Designing a nanobody against Staphylococcus ComYC

This site on the Staphylococcus protein ComYC mixes greasy and charged chemistry. Isoleucines and a phenylalanine lie among acidic and basic side chains on helices and neighboring strands, so a binder must cover the hydrophobic surface without stranding the charges beside it. All structures and binding outcomes here come from computer prediction, and none is measured experimentally.

Target sequence: MTTLILALLPTILKLTSFYLNTAQNNEDIQFEFFRRDLLKEKMTTQNNYEIENAYTIKLKKDKDVIRYIYKNRKIYKNINQKGNITLLNHVLSTRILKTNDNIVKLLITTGETNDEHKEILFI

Starting nanobody: QVQLVESGGGLVQVGGSLRLSCVVSGSIDSNYYMGWYRQAPGKRREMVADINNAGELTYAGSVKGRFTISRDNAKKTSYLQMNNVKPEDTGVYYCRLIDEETYWGQGTQVTVSS

Predicted starting complex, target first:
């Protein structure tokens, strides 16, 4: 019994490490994608954005209104209040803090209750 | 139910060209992003190019000027034209689609040989 358990341990540890690395890589991809999308829209709209409420950043882009919305543990993007594109999953909390006239600090916590990842985005 | 199927991978000589395709089957939202990612052995998956819902294009710095992403909305197909390929372009290329959900293809191998 002991010998069999010891023989399987390296394989179990390798599989566990694979799952943890894959999950973290997917979260990193999602956060970097969200970051890039938000910053691109902010630049494209020439910083014509506002904090509509504690959960929503609104940008006006020509004839369209773009919103980034924290709801239901996700960050969505929609255009003219139609069609939600999920940019980020497993969002535990968000905070929007103004630091000066043109810089906003987003504090975003992702992951699970016992395995949280905190991210900071300046926009 | 939604599936992404990549094709067009294979062997290509340094400086050569290759065109990847990604066909979407199933029902998706009218607003979606499509993109291409790649992963070399032992490295993290990295963005190569994408097209947002408005048709705006984004490229990784390492491929800008050499790769071109395009989309045919009628065929629900994304293309990645790879020109002037380099050894560092070797890896598995994954198609990605984002609407309310995120979808990944299973990947297509690209190998650049000298």
């Amino acid at each position: 019994m002991t010998t069999l358990i010891l023989a399987l341990l390296p394989t179990i540890l390798k599989l566990t490490s694979f799952y943890l690395n894959t999950a973290q890589n997917n979260e990193d991809i999602q956060f970097e994608f969200f970051r890039r999308d938000l910053l691109k829209e902010k630049m494209t709209t020439q910083n014509n954005y506002e904090i509509e409420n504690a959960y929503t950043i609104k940008l006006k882009k020509d004839k369209d209104v773009i919103r980034y919305i924290y709801k239901n543990r996700k960050i969505y993007k929609n255009i003219n209040q139609k069609g939600n594109i999920t940019l980020l999953n497993h969002v535990l909390s968000t905070r929007i803090l103004k630091t000066n006239d043109n810089i906003v600090k987003l504090l975003i916590t992702t992951g699970e209750t016992n395995d949280e990842h905190k991210e900071i985005l300046f926009i | 139910q939604v599936q992404l199927v990549e094709s067009g991978g294979g062997l290509v000589q340094v400086g050569g060209s290759l065109r990847l395709s990604c066909v979407v089957s199933g029902s998706i939202d009218s607003n979606y992003y499509m993109g291409w990612y790649r992963q070399a052995p032992g490295k993290r998956r990295e963005m190569v190019a994408d097209i947002n819902n408005a048709g705006e294009l984004t490229y990784a710095g390492s491929v800008k000027g050499r790769f071109t992403i395009s989309r045919d909305n009628a065929k629900k197909t994304s293309y990645l034209q790879m020109n002037n390929v380099k050894p560092e372009d070797t890896g598995v290329y994954y198609c990605r689609l984002i609407d309310e959900e995120t979808y990944w293809g299973q990947g297509t191998q690209v190998t650049v040989s000298s």

Numbering runs sequentially along each chain, not by an antibody scheme. Every swap is in the nanobody, and each variant is compared with the parent sequence, the best design up to that point. CDR1, CDR2 and CDR3 are the nanobody's binding loops.

1. N31V and Y33H in CDR1, L57E in CDR2 and R96E in CDR3 give a large predicted loss. In the parent sequence, Tyr33 rests against target Phe33, Asp37 and Ile85 and hydrogen-bonds to Asp37 and Lys77. Binder Asn31 meets target Ile85, the Leu57 backbone bonds to target Lys40, and binder Arg96 is peripheral. The variant cannot be placed reliably. Histidine may be too short for tyrosine's bonds, but the swaps are not separable.

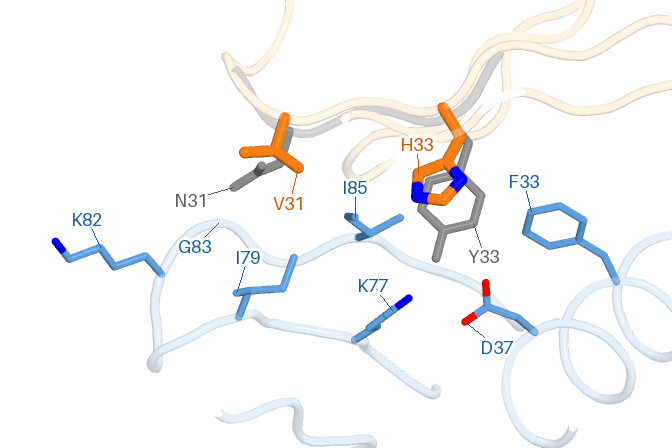
Y33H and N31V overlaid on the parent pose near target Phe33, Asp37, Lys77 and Ile85, with old side chains gray, new ones orange and target residues blue. These views use one predicted model apiece and draw its polar contacts as dashes; the text counts only contacts that most of the models share.

2. N53D in CDR2 and D99V in CDR3 are predicted to diminish binding. Binder Asn53 lies against target Ile79 and Ile85. Aspartate keeps Ile79 and gains a salt bridge to Lys77, but sits near the acidic Asp37 and Glu41, where repulsion may outweigh that gain. Binder Val99 retains the backbone bond to target Thr86, while the binder's Asn31 and Leu57 lose their contacts.

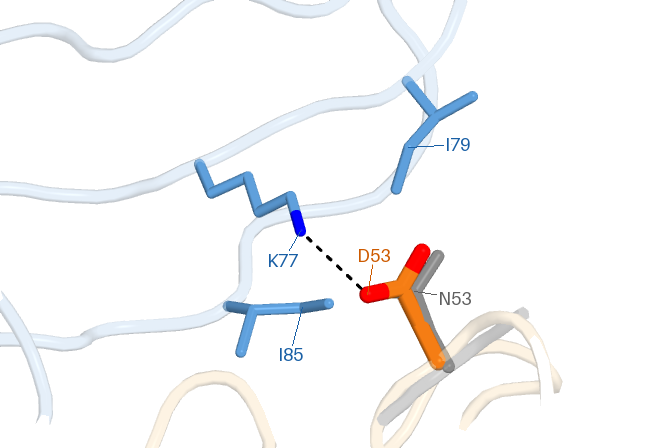
N53D beside target Lys77, Ile79 and Ile85.

3. Y33F in CDR1 with D50K in CDR2 brings a large predicted loss. Phenylalanine lacks the hydroxyl that suits target Asp37 and Lys77, and lysine puts a positive charge where binder Asp50 pairs with target Arg36. Either could explain why no dependable pose emerges.

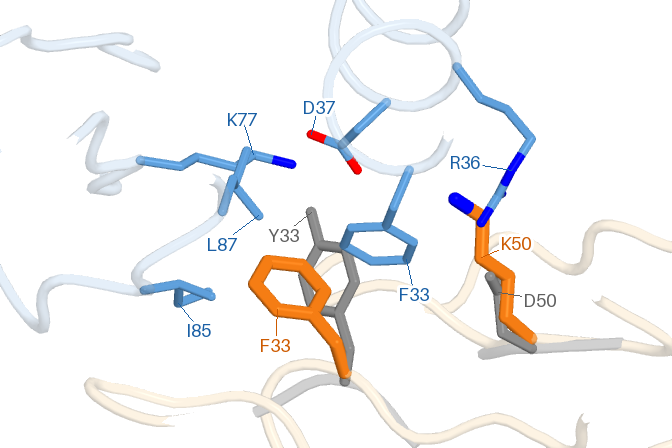
Y33F and D50K on the parent pose, near target Phe33, Arg36, Asp37 and Lys77.

4. Y33R in CDR1 and N53F in CDR2 are predicted to diminish binding sharply. The docking becomes uncertain. Arginine trades the ring lying against target Phe33 for a positive charge near Lys77, and phenylalanine may be too bulky for asparagine's place by target Ile79 and Ile85.

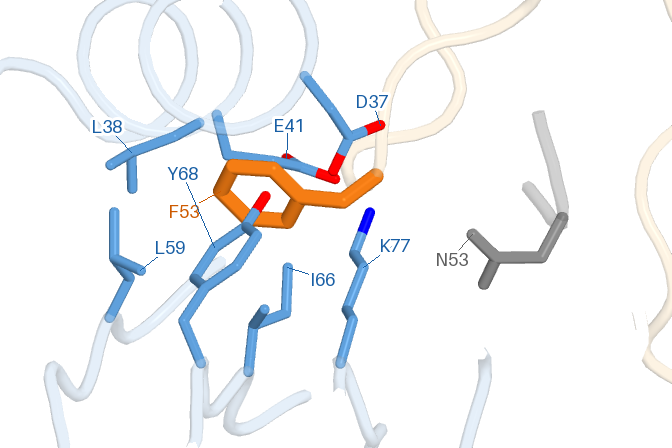
N53F on the parent pose, near target Asp37, Glu41, Tyr68 and Lys77.

5. Pairing Y33R with T58K in CDR2 produces a large predicted loss. Binder Thr58 hydrogen-bonds to target Arg36 and Lys40, so lysine would face positive neighbors. With the tyrosine gone as well, the model settles on no trustworthy complex.

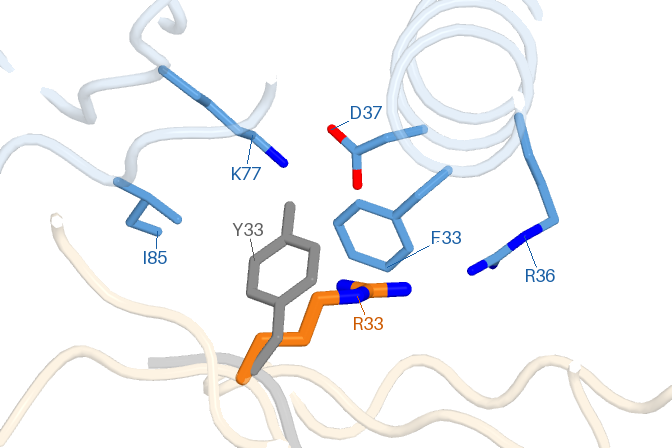
Y33R on the parent pose, near target Phe33, Arg36, Asp37 and Lys77.

6. For Y33L in CDR1 with D99T in CDR3, the predicted loss is large. No reliable pose remains. Leucine is hydrophobic but cannot hydrogen-bond to target Asp37 or Lys77. It is the likelier cause, since binder position 99 holds target Thr86 through its backbone, even as valine.

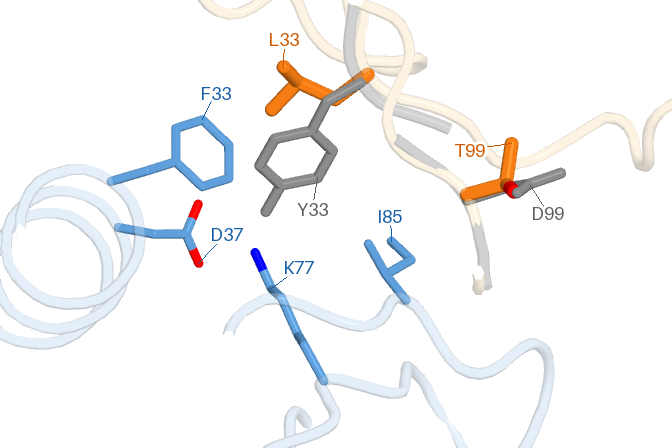
Y33L and D99T on the parent pose, with target Phe33, Asp37, Lys77 and Ile85.

7. S30G and Y32S in CDR1, T58H in CDR2 and D99E in CDR3 give a predicted gain. Binder His58 lies against target Arg36 without threonine's hydrogen bonds, and Glu99 keeps the backbone bond to target Thr86. Binder position 30 stays clear, while Ser32 now grazes target Ile85. Binder Asn53 leaves the target isoleucines, and Tyr33 loses its packing with target Asp37 but keeps the hydrogen bond. These contacts do not explain the gain. All four swaps enter the parent sequence.

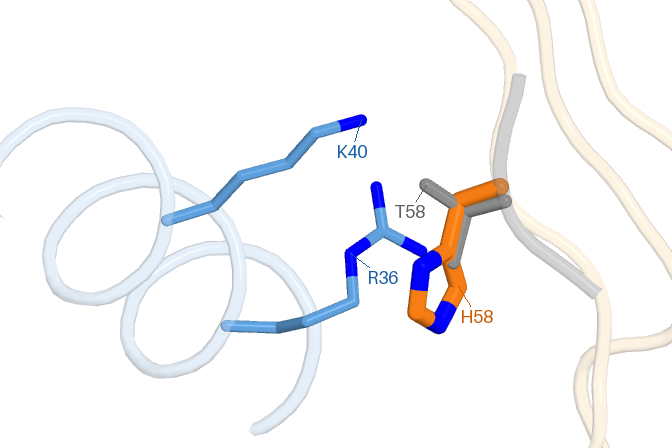
T58H beside target Arg36 and Lys40.

8. G30S, S32A and Y33R in CDR1, plus E99D in CDR3, are predicted to diminish binding greatly. The complex is no longer placed with confidence. Binder positions 30 and 99 merely revert to their starting residues, and Ser32 only brushes the target. Suspicion falls on losing Tyr33, with its ring against target Phe33 and Ile85.

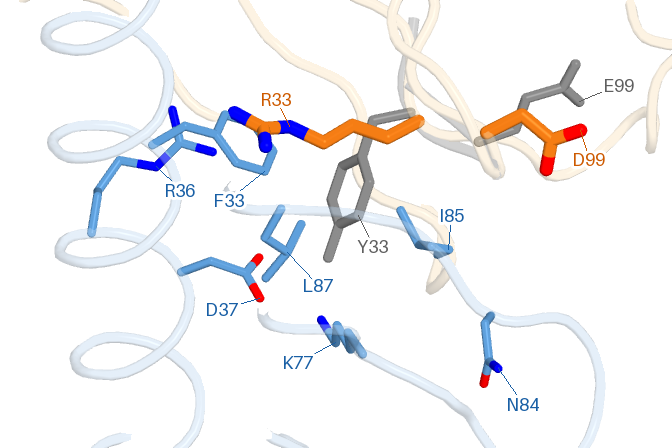
Y33R and E99D on the parent pose, near target Phe33, Asp37, Lys77 and Ile85.

9. D50E in CDR2 and I98W in CDR3 lead to a large predicted loss. Glutamate keeps the charge that pairs with target Arg36 but reaches farther, and tryptophan is much larger than the isoleucine touching target Phe33. The pose is unresolved, perhaps because one or both no longer fit.

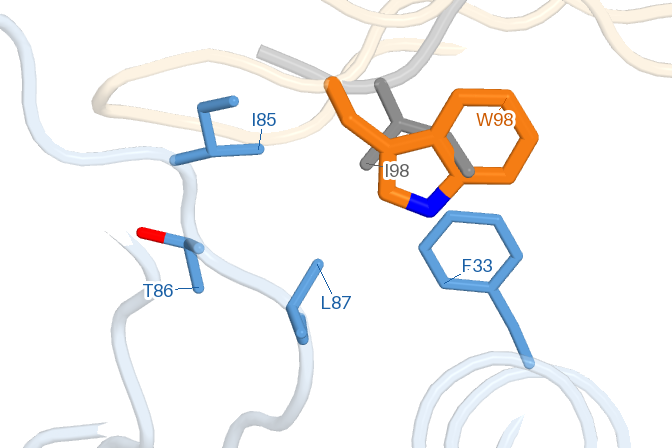
I98W with target Phe33, Ile85, Thr86 and Leu87.

10. S32N in CDR1 and L57V in CDR2 are predicted to boost binding. Old and new residues alike only skim the target, at Ile85 and Lys40 respectively. Elsewhere, binder Glu100 gains a backbone-to-backbone hydrogen bond with target Asn84, so the benefit may come indirectly from how the loops settle. Both swaps join the parent sequence.

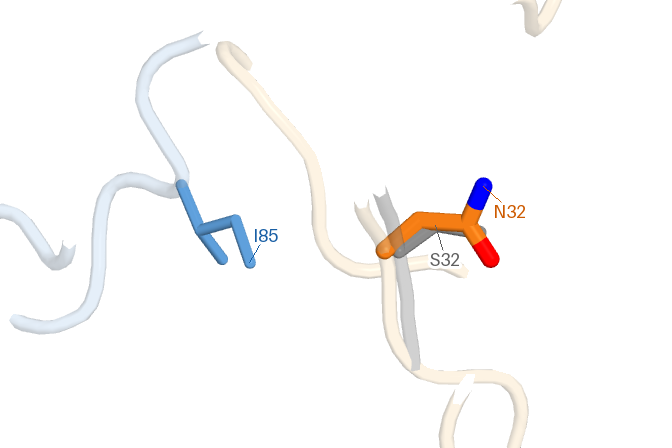
S32N beside target Ile85.

11. With N31M in CDR1 and D50L in CDR2, the predicted loss is large. Binder Asn31 lies against target Ile79 and Ile85, which might suit methionine if there is room. Leucine, however, cannot replace the salt bridge from binder Asp50 to target Arg36, a plausible reason that the model finds no convincing placement.

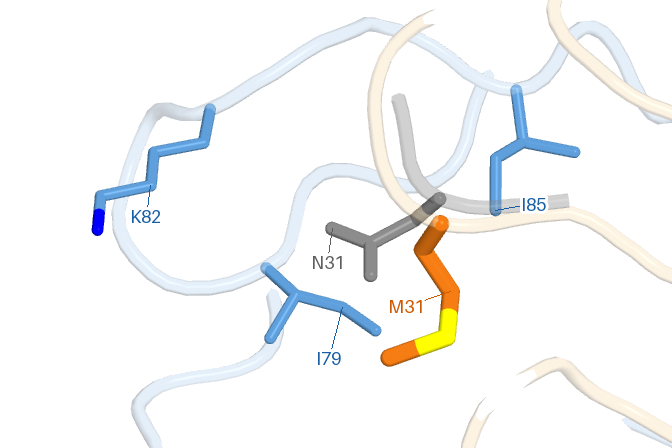
N31M on the parent pose, near target Ile79, Lys82 and Ile85.

12. N32I in CDR1 and E56R in CDR2 are predicted to diminish binding severely. Binder Glu56 forms a salt bridge with target Lys61 despite the nearby Glu41. Arginine could suit Glu41 but would face Lys61 and Lys40. That reversal may be what leaves the pose uncertain, though isoleucine at the lightly touching binder position 32 could contribute.

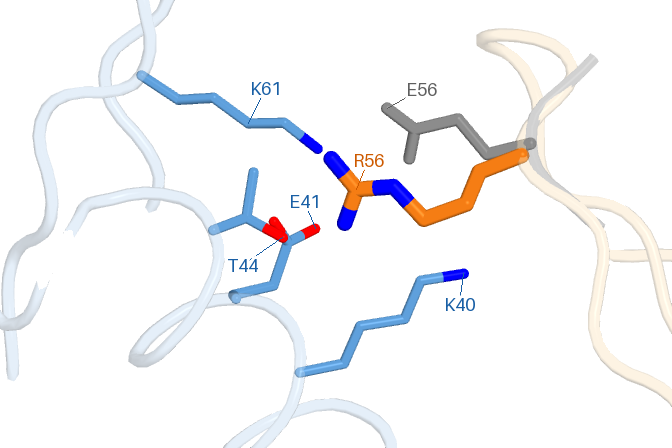
E56R on the parent pose, near target Lys40, Glu41 and Lys61.

13. N32A and Y33F in CDR1, H58N in CDR2 and E99Q in CDR3 amount to a large predicted loss. No dependable complex forms in the model. The binder gives up the histidine against target Arg36 and, again, the hydroxyl suited to target Asp37 and Lys77. Binder Asp50 is intact this time, which adds to the case that the hydroxyl matters.

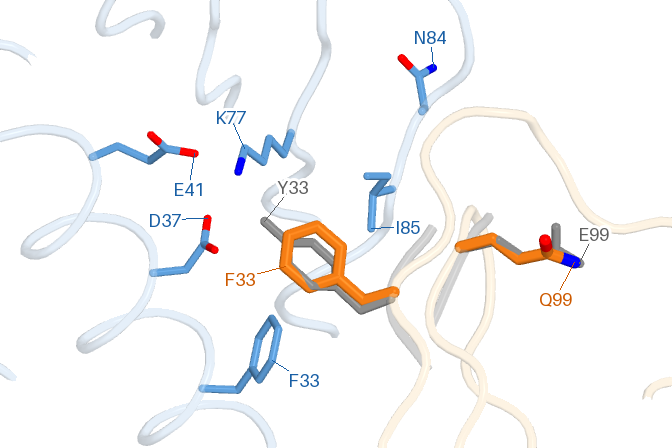
Y33F and E99Q on the parent pose, near target Phe33, Asp37, Lys77 and Asn84.

14. Y33D in CDR1, with I98S, E99D and T102S in CDR3, yields a large predicted loss. Binder Tyr33 and Ile98 both cover target Phe33 and Ile85, whereas binder Thr102 is marginal. Small polar replacements would uncover that patch and bring an acid near target Asp37, which may explain the unresolved docking.

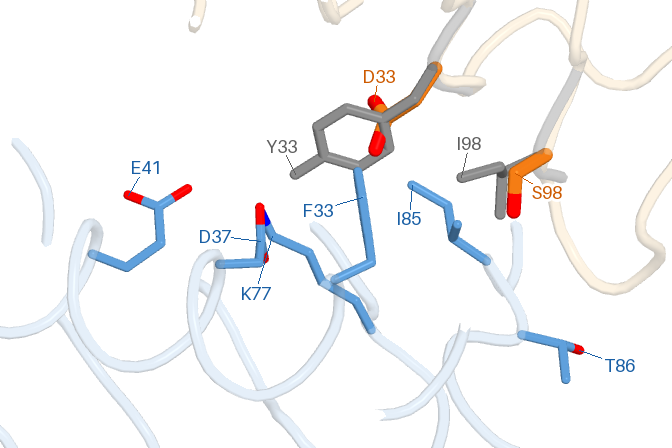
Y33D and I98S on the parent pose, near target Phe33, Asp37, Lys77 and Ile85.

15. Y33F in CDR1, D50Y and V57A in CDR2 and R96P in CDR3 are predicted to diminish binding greatly. The pose is again unreliable. The first two remove the groups that bond to target Asp37, Lys77 and Arg36. The others alter light contacts, though proline could also distort the base of CDR3.

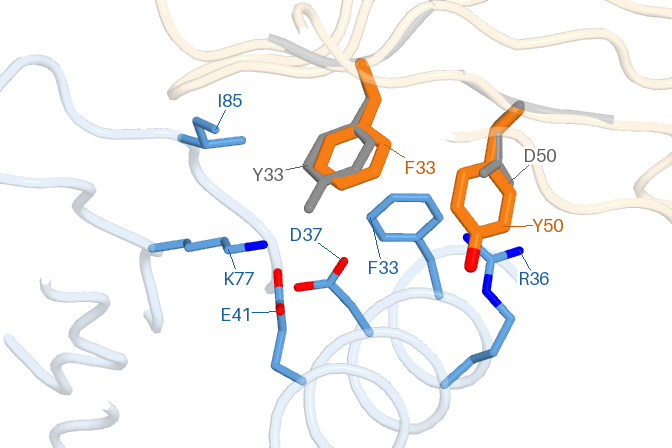
Y33F and D50Y on the parent pose, near target Phe33, Arg36, Asp37 and Lys77.

16. V57D in CDR2 and E101N in CDR3 leave predicted binding about level. Binder Asp57 makes a backbone hydrogen bond to target Lys40, which valine only grazes. Binder Asn101 loses glutamate's faint contact with target Lys74, and binder Ile98 slips off target Ile85. These small changes may cancel, and the parent sequence is retained.

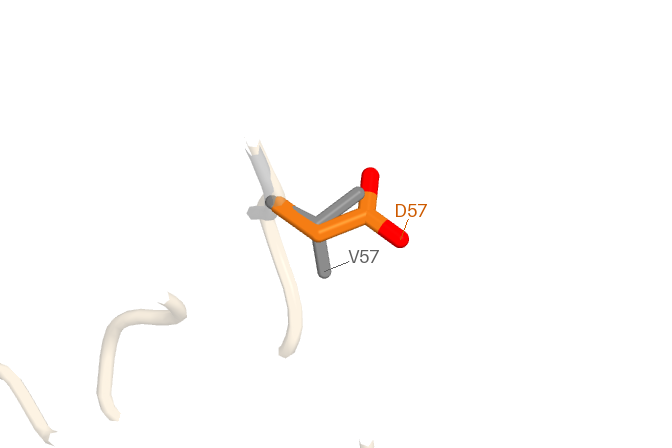
V57D, with no target residue near enough to be drawn.

17. N32L in CDR1, with R96V, I98D and E100K in CDR3, results in a large predicted loss. The model cannot place this variant securely. Aspartate puts a charge where binder Ile98 covers target Phe33 and Ile85, a likely penalty. Binder Glu100 holds target Asn84 and Thr86 through its backbone, and binder positions 32 and 96 touch only lightly, so those swaps are harder to judge.

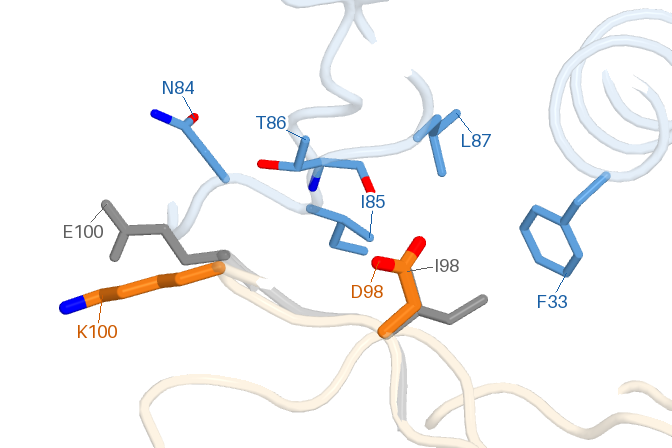
I98D and E100K on the parent pose, near target Phe33, Asn84, Ile85 and Thr86.

The best design is variant 10, which differs from the start by S30G, Y32N, L57V, T58H and D99E. Its predicted gain over the start is large, and its modelled interface is moderately confident.

Final nanobody: QVQLVESGGGLVQVGGSLRLSCVVSGSIDGNNYMGWYRQAPGKRREMVADINNAGEVHYAGSVKGRFTISRDNAKKTSYLQMNNVKPEDTGVYYCRLIEEETYWGQGTQVTVSS

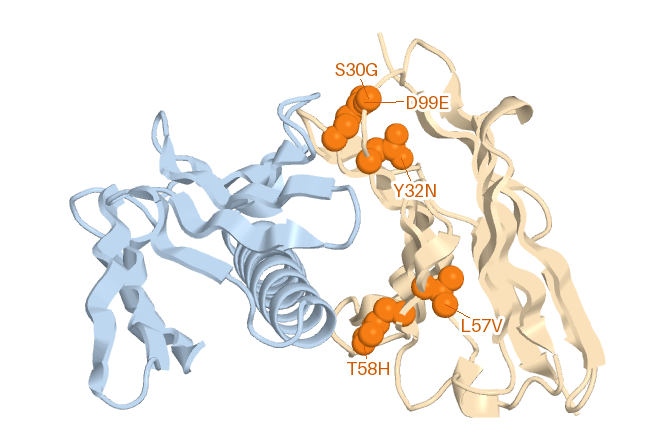
The final complex, with the target pale blue, the binder pale orange and side chains that differ from the start as orange spheres.

The predictions favor a binder that covers target Phe33 and Ile85 while pairing with the surrounding charges. That points to tyrosine at binder position 33, whose ring and hydroxyl serve both needs, a compact hydrophobic residue at 98, a short acid at 50 facing target Arg36, and an acid at 56 facing target Lys61. Every variant altering these positions shows a large predicted loss, although each carries other swaps too.

Around this core, the favored model has binder Asn31 against target Ile79 and Ile85, binder His58 against target Arg36, and the backbone of binder residues 99 and 100 bonded to target Thr86 and Asn84. The framework also takes part, untested by any swap: its Tyr37, Arg45 and Trp104 surround target Ile29, and its Arg44 pairs with target Asp28.

The predicted gains come from combined swaps at the rim, so binder positions 30, 32, 57, 58 and 99 look the most open to change. The predictions argue against positive charges facing target Arg36 or Lys61, an added acid near target Asp37 and Glu41, and polar or oversized replacements for binder Ile98.